The target is a LuxR C-terminal-related transcriptional regulator from Enterobacteriaceae.

Target sequence: MDIHFKAQSPEAVTLAVWPDNNPLFTDSLAHLITEINVINRVEDFLFVNFCIDNFIYFIHDEWLEKLNKSGLRGVLVIDRFMHSLANYWREKQQDIILLSVGDRDLTSFVSALNSLSYGQSRVLEDVMPITEKEIFVLRKRLSGMSVRNIALTLNCSVKSIYYCQYSLLKKLRRSSRIGEIYIHHSHVHET

Starting binder: MNEEEIKMKILKIIWLLQIASSELTKEEREEARKEGKKVIKRARETGKSEELKKLIKNLEKLI

The predicted pose of the binder on its target:
């Protein structure tokens, strides 16, 4: 996969954003930064659209390796579904900056943007990170490996793998799982 | 509502709609679009600054 970092905003500040698959995200973020004028040295950052729709880009470490080669400091803009995965990566690389949009509070988001100039880095305190076992299971299931073969590989019970998948579902906030291969946005079912 | 309050309301709606597919339900997106249309109408009646006109144009792209 070839990762390209692009600045995209002809009418506002030049902003490095990745992936470049959502121009509305890029335009909105650039506009917000321009209008509220809150960030010194915005060119030092790569803004990463760390949302559930981009989930597949963030299950392996290639994106992070490319970020590190860029020389830019990563700012992850995180939806509520991706908090646990963001915390997993933050544990691996502590200089990544986490900005959540999950509380839908623009004032808090602007305040967090103001803090970028101070190099602040935050853990999403109320959300348990995905564990190493969980990310291993996720990667193998997405590659098509059966639950039985994963259990054999890890020398554990099939029941243990099902518990791991259940934990992943909860940490990804009950995204629907059809066929255990893909994580989708889904309705939250009430009882 | 003064012009600065209108600008901030427009900015909030733009921000919500840009994350809409991952944060908002279908119903919440439609509510935000309806509110955006109301705010544009009020903004045109209230303020005339070039900054406000740019914000209106940007919101119109989303609704």
């Amino acid at each position: 996969m070839d990762i390209h970092f692009k600045a995209q905003s002809p009418e506002a500040v030049t902003l490095a954003v990745w992936p470049d698959n959502n121009p509305l995200f890029t335009d909105s973020l650039a506009h917000l930064i321009t209008e509220i004028n809150v960030i010194n040295r915005v060119e030092d950052f790569l803004f990463v659209n760390f949302c559930i729709d981009n989930f597949i880009y963030f299950i392996h470490d290639e994106w992070l390796e490319k970020l590190n080669k860029s020389g830019l400091r990563g700012v992850l803009v995180i939806d509520r579904f991706m908090h646990s995965l963001a915390n997993y990566w933050r544990e691996k690389q502590q200089d990544i900056i986490l900005l959540s949009v999950g509380d839908r509070d623009l004032t808090s988001f602007v305040s967090a943007l103001n803090s970028l100039s101070y190099g602040q880095s935050r853990v999403l305190e109320d959300v348990m990170p995905i564990t190493e076992k969980e990310i291993f299971v996720l990667r193998k299931r997405l590659s098509g490996m059966s639950v039985r073969n994963i259990a054999l590989t890890l020398n554990c019970s099939v029941k243990s793998i099902y518990y791991c998948q259940y934990s992943l579902l909860k940490k990804l906030r009950r995204s629907s799982r059809i066929g255990e291969i893909y994580i989708h946005h889904s309705h939250v079912h009430e009882t | 509502m003064n012009e600065e309050e209108i600008k901030m309301k427009i900015l909030k709606i733009i921000w919500l709609l840009q994350i809409a597919s991952s944060e908002l339900t279908k119903e919440e997106r439609e509510e935000a679009r309806k509110e955006g249309k109301k705010v544009i109408k009020r903004a045109r009646e209230t303020g005339k600054s070039e900054e406000l006109k740019k914000l209106i144009k940007n919101l119109e792209k989303l609704i």

All structures and binding changes here are computed predictions, not laboratory measurements.

What happens when the binder takes W15E, E23K and L62V?

Result: The mutant is predicted to bind more weakly and has no reliable placement. Binder W15 lay against target V101, L106 and F109, while binder E23 formed a salt bridge with target R80. Charging the first site and reversing the second charge could both hurt. The starting design stays.

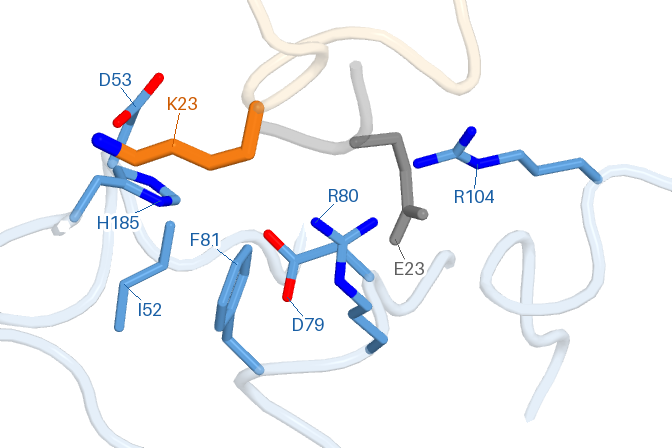
E23K, laid onto the earlier pose near target D79, R80 and R104, with the old side chain gray, the new orange and target residues blue. Dashes in these pictures mark polar contacts in a single prediction; a bond that most other predictions lack is treated as absent in the text.

How about W15F, E23I and L24W in the binder?

Result: These are expected to hurt, and the pose is again uncertain. Position 15 stays aromatic, but isoleucine cannot pair with target R80, and tryptophan adds bulk where binder L24 met target R104. The mutant is dropped.

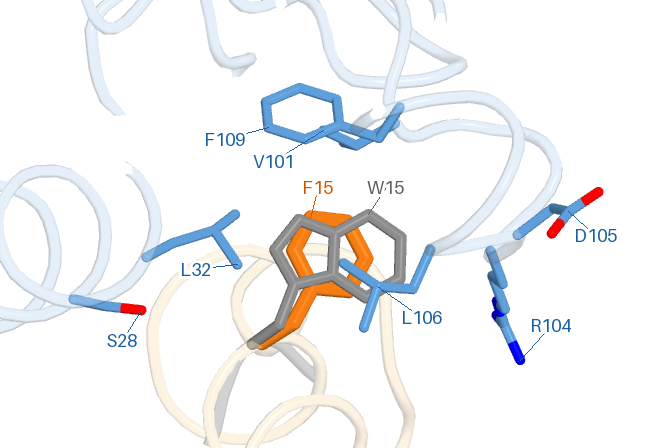
W15F, laid onto the earlier pose beside target V101, L106 and F109.

What do L11H, W15Y and Q18L do together?

Result: Tighter binding is predicted, and all three carry forward. Binder Y15 keeps the tryptophan's contacts, and position 11 moves from target E35 to H31 and L32. Binder position 18 trades target S28 for F25 while keeping L24, nonpolar neighbors that plausibly suit leucine, though the credit cannot be divided.

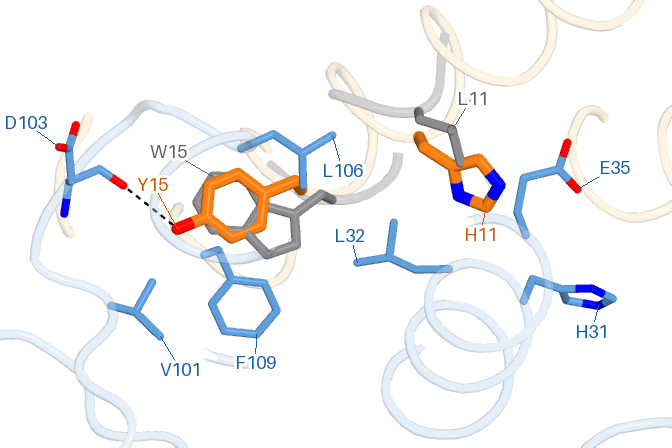
W15Y and L11H near target H31, L32, L106 and F109.

What follows from I14F with E51Y?

Result: Predicted binding is much weaker than for the best design so far, which stays. Binder I14 only grazed target S28, and binder E51 sat near the like-charged target E35. Tyrosine removes that repulsion, but the two new rings may fit poorly; no dependable pose emerges to tell us.

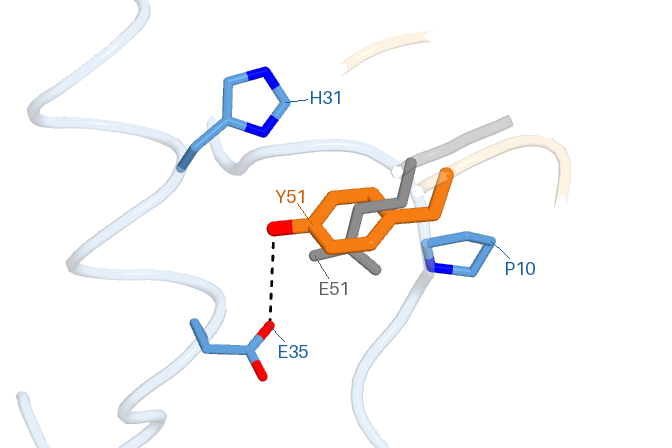
E51Y with target P10, H31 and E35.

What does L17M do alone?

Result: It is expected to help greatly and becomes the best design so far. Binder L17 had no consistent partner, whereas methionine reaches target L24, perhaps because it is longer and more flexible. The binder also repositions, settling its I14 against target S28 and hydrogen bonding its H11 to target H31.

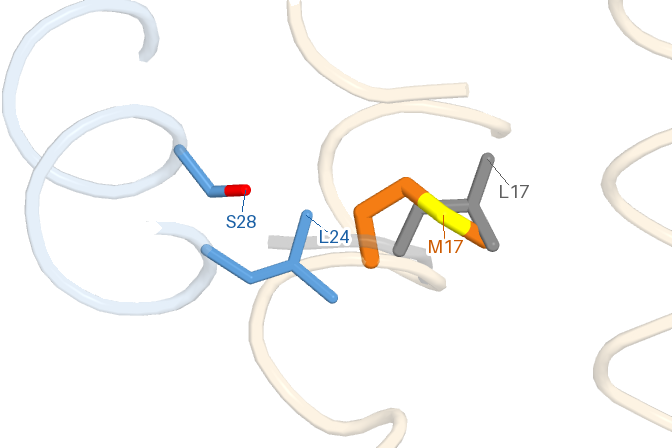
L17M near target L24 and S28, with the old binder laid onto the new pose.

What if I14M is paired with M17L?

Result: The pair is predicted to bind far more weakly and is discarded. Binder position 14 lets go of target S28 and H31, and position 17 loses target L24. Undoing L17M probably explains at least part of the drop.

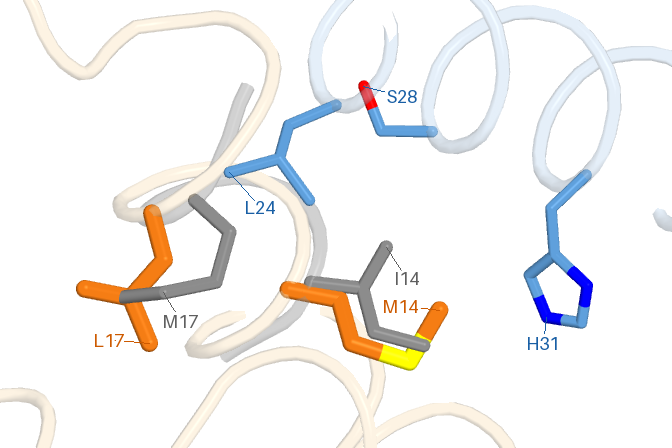
I14M and M17L with target L24, S28 and H31.

How do M8I and I14T fare?

Result: They are expected to hurt and are not kept. Binder position 8 loses only a faint contact with target L106. Binder T14 still meets target S28 but exchanges H31 for L32, possibly covering this surface less well because threonine is smaller and more polar.

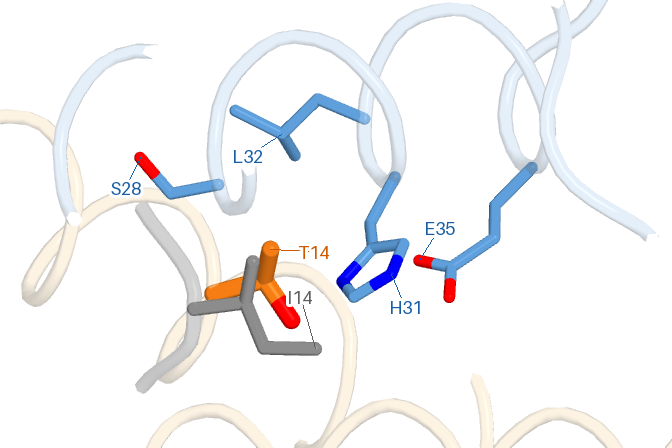
I14T among target S28, H31, L32 and E35.

What comes of L18I with A20V?

Result: The mutant is predicted to bind much more weakly and is set aside. The pose changes, and binder position 18 gains target L24 but loses L29 and F109. Binder A20 skimmed target L24, while valine meets V101 and R104. Both new side chains branch near the backbone, which may disturb the helix's fit.

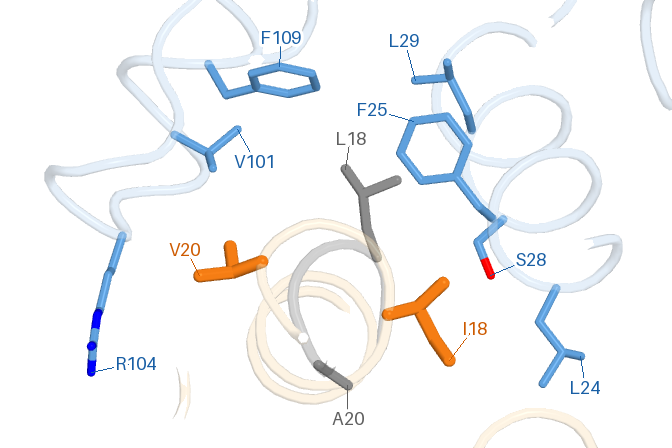
L18I and A20V with target L24, F25, L29, V101 and F109.

What about I14L with E23M?

Result: Far weaker binding is predicted, so neither is retained. In a shifted pose, binder L14 only brushes target S28. Binder M23 touches target R80 and G102 but cannot make glutamate's salt bridges to R80 and R104. Escaping the like-charged target D79 apparently does not offset these losses.

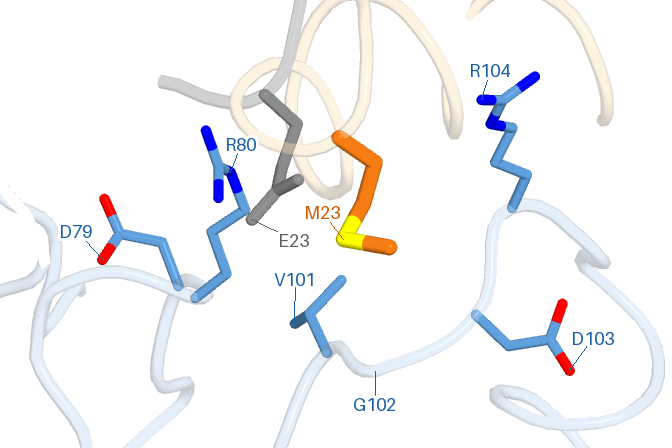
E23M near target D79, R80, G102 and R104.

How does I14L do alongside L62I?

Result: This combination is expected to hurt badly and is dropped. Binder L62 rested against target L24, D27 and S28, but isoleucine just grazes L24. As the binder moves, its positions 14 and 17 also disengage, suggesting that shape matters even between side chains of equal size.

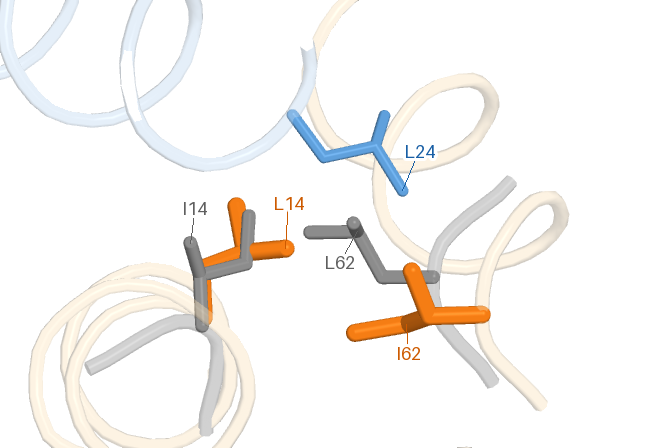
L62I and I14L with target L24, the old binder laid onto the new pose.

What happens with Y15R and L18K?

Result: The mutant is predicted to bind far more weakly, cannot be placed reliably and is discarded. Binder Y15 and L18 together covered target F25, L29, L32, L106 and F109. Burying positive charges on that oily patch, near target R104, is probably costly.

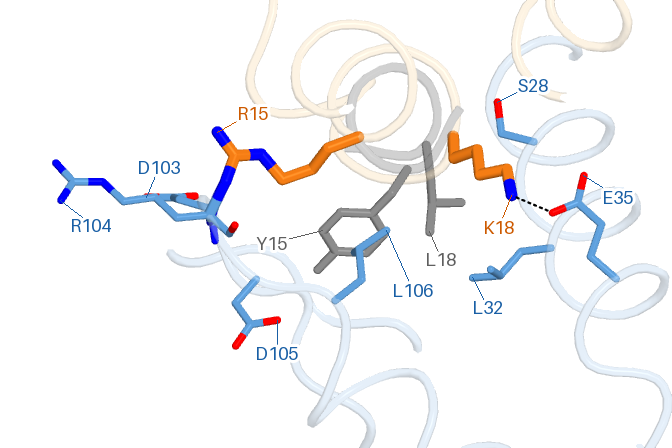
Y15R and L18K with target S28, L32, R104 and L106.

What does I14Y do by itself?

Result: It is expected to hurt greatly, so isoleucine stays. Binder position 14 keeps target H31 but swaps S28 for L32, and binder L18 also leaves target S28. The ring may be too bulky to sit closely against this target helix.

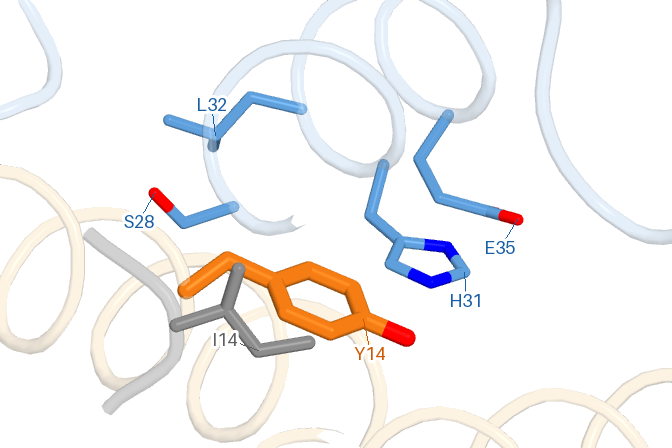
I14Y beside target S28, H31, L32 and E35.

How do I14L, S21Y and N58H behave together?

Result: Predicted binding is again much weaker, and none is kept. Binder position 14 trades target S28 for L32, while binder H58 touches target H31 without asparagine's hydrogen bond. Binder position 21, formerly glancing off target N22 and D53, now meets L24. Any of the three could be responsible.

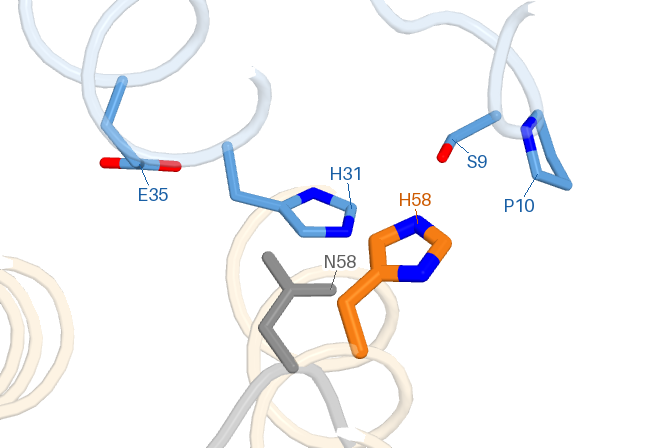
N58H with target S9, P10, H31 and E35.

What is the effect of E4K with S49I?

Result: This mutant is predicted to bind more tightly and becomes the best design so far. Neither position holds a contact with the target before or after, so direct contacts do not explain the gain. The pose adjusts, with binder Y15 hydrogen bonding to the backbone of target R104 and binder L18 reaching target V101. Binder H11 gives up its bond to target H31, suggesting that bond is dispensable.

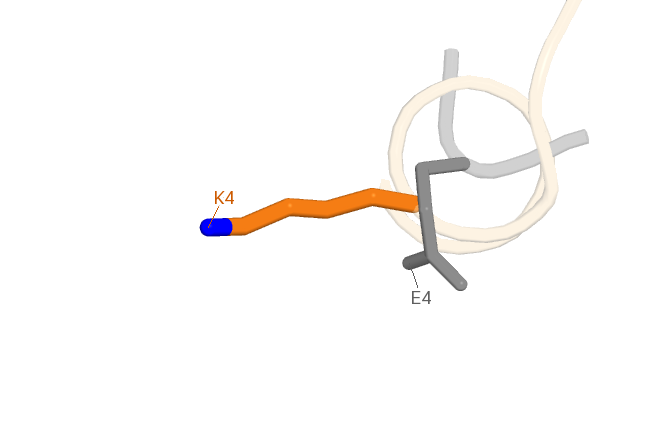
E4K, with no target residue close enough to be drawn.

What do E5R, K12Y and I14Y bring?

Result: They are expected to hurt severely, leave no trustworthy pose and are not kept. Binder E5 had no regular partner and K12 only skimmed target L106, but I14 lay against target S28, H31 and L32. I14Y is the likeliest cause, given its earlier effect alone.

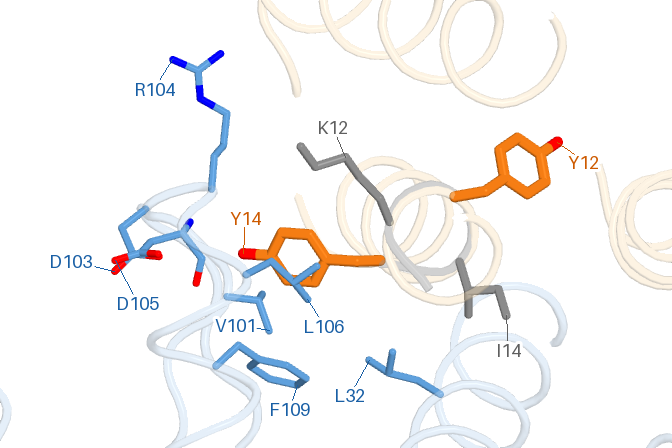
I14Y and K12Y with target L32, R104, L106 and F109.

The best design overall carries E4K, L11H, W15Y, L17M, Q18L and S49I. It is predicted to bind far more tightly than the start, with a confidently modelled interface.

Final binder: MNEKEIKMKIHKIIYLMLIASSELTKEEREEARKEGKKVIKRARETGKIEELKKLIKNLEKLI

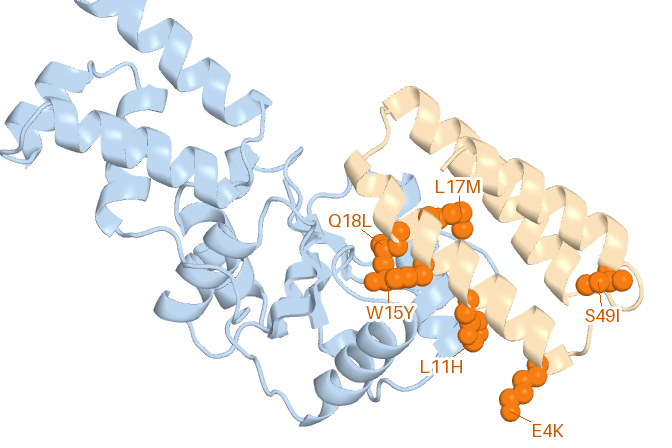
The final complex, with the target pale blue, the binder pale orange and side chains that differ from the start as orange spheres.

The predictions favor a binder helix that lays largely nonpolar side chains across the target's hydrophobic patch. Binder Y15 offers an aromatic ring to target L32, V101, L106 and F109, and binder L18 covers target F25, L29, V101 and F109. Flexible methionine at binder position 17, reaching target L24, is the only gain traced to a single mutation. At binder position 14, compact isoleucine is favored against target S28, H31 and L32: every mutant replacing it fares worse, though only tyrosine is tried alone.

Around this core, the predictions favor an acidic residue at binder position 23, facing target R80. Binder R29 and R33 also form modelled salt bridges with target D53 and D27, although neither is varied. The changes to avoid appear to be charges at binder positions 15 and 18, bulky rings at 14, and loss of the negative charge at 23.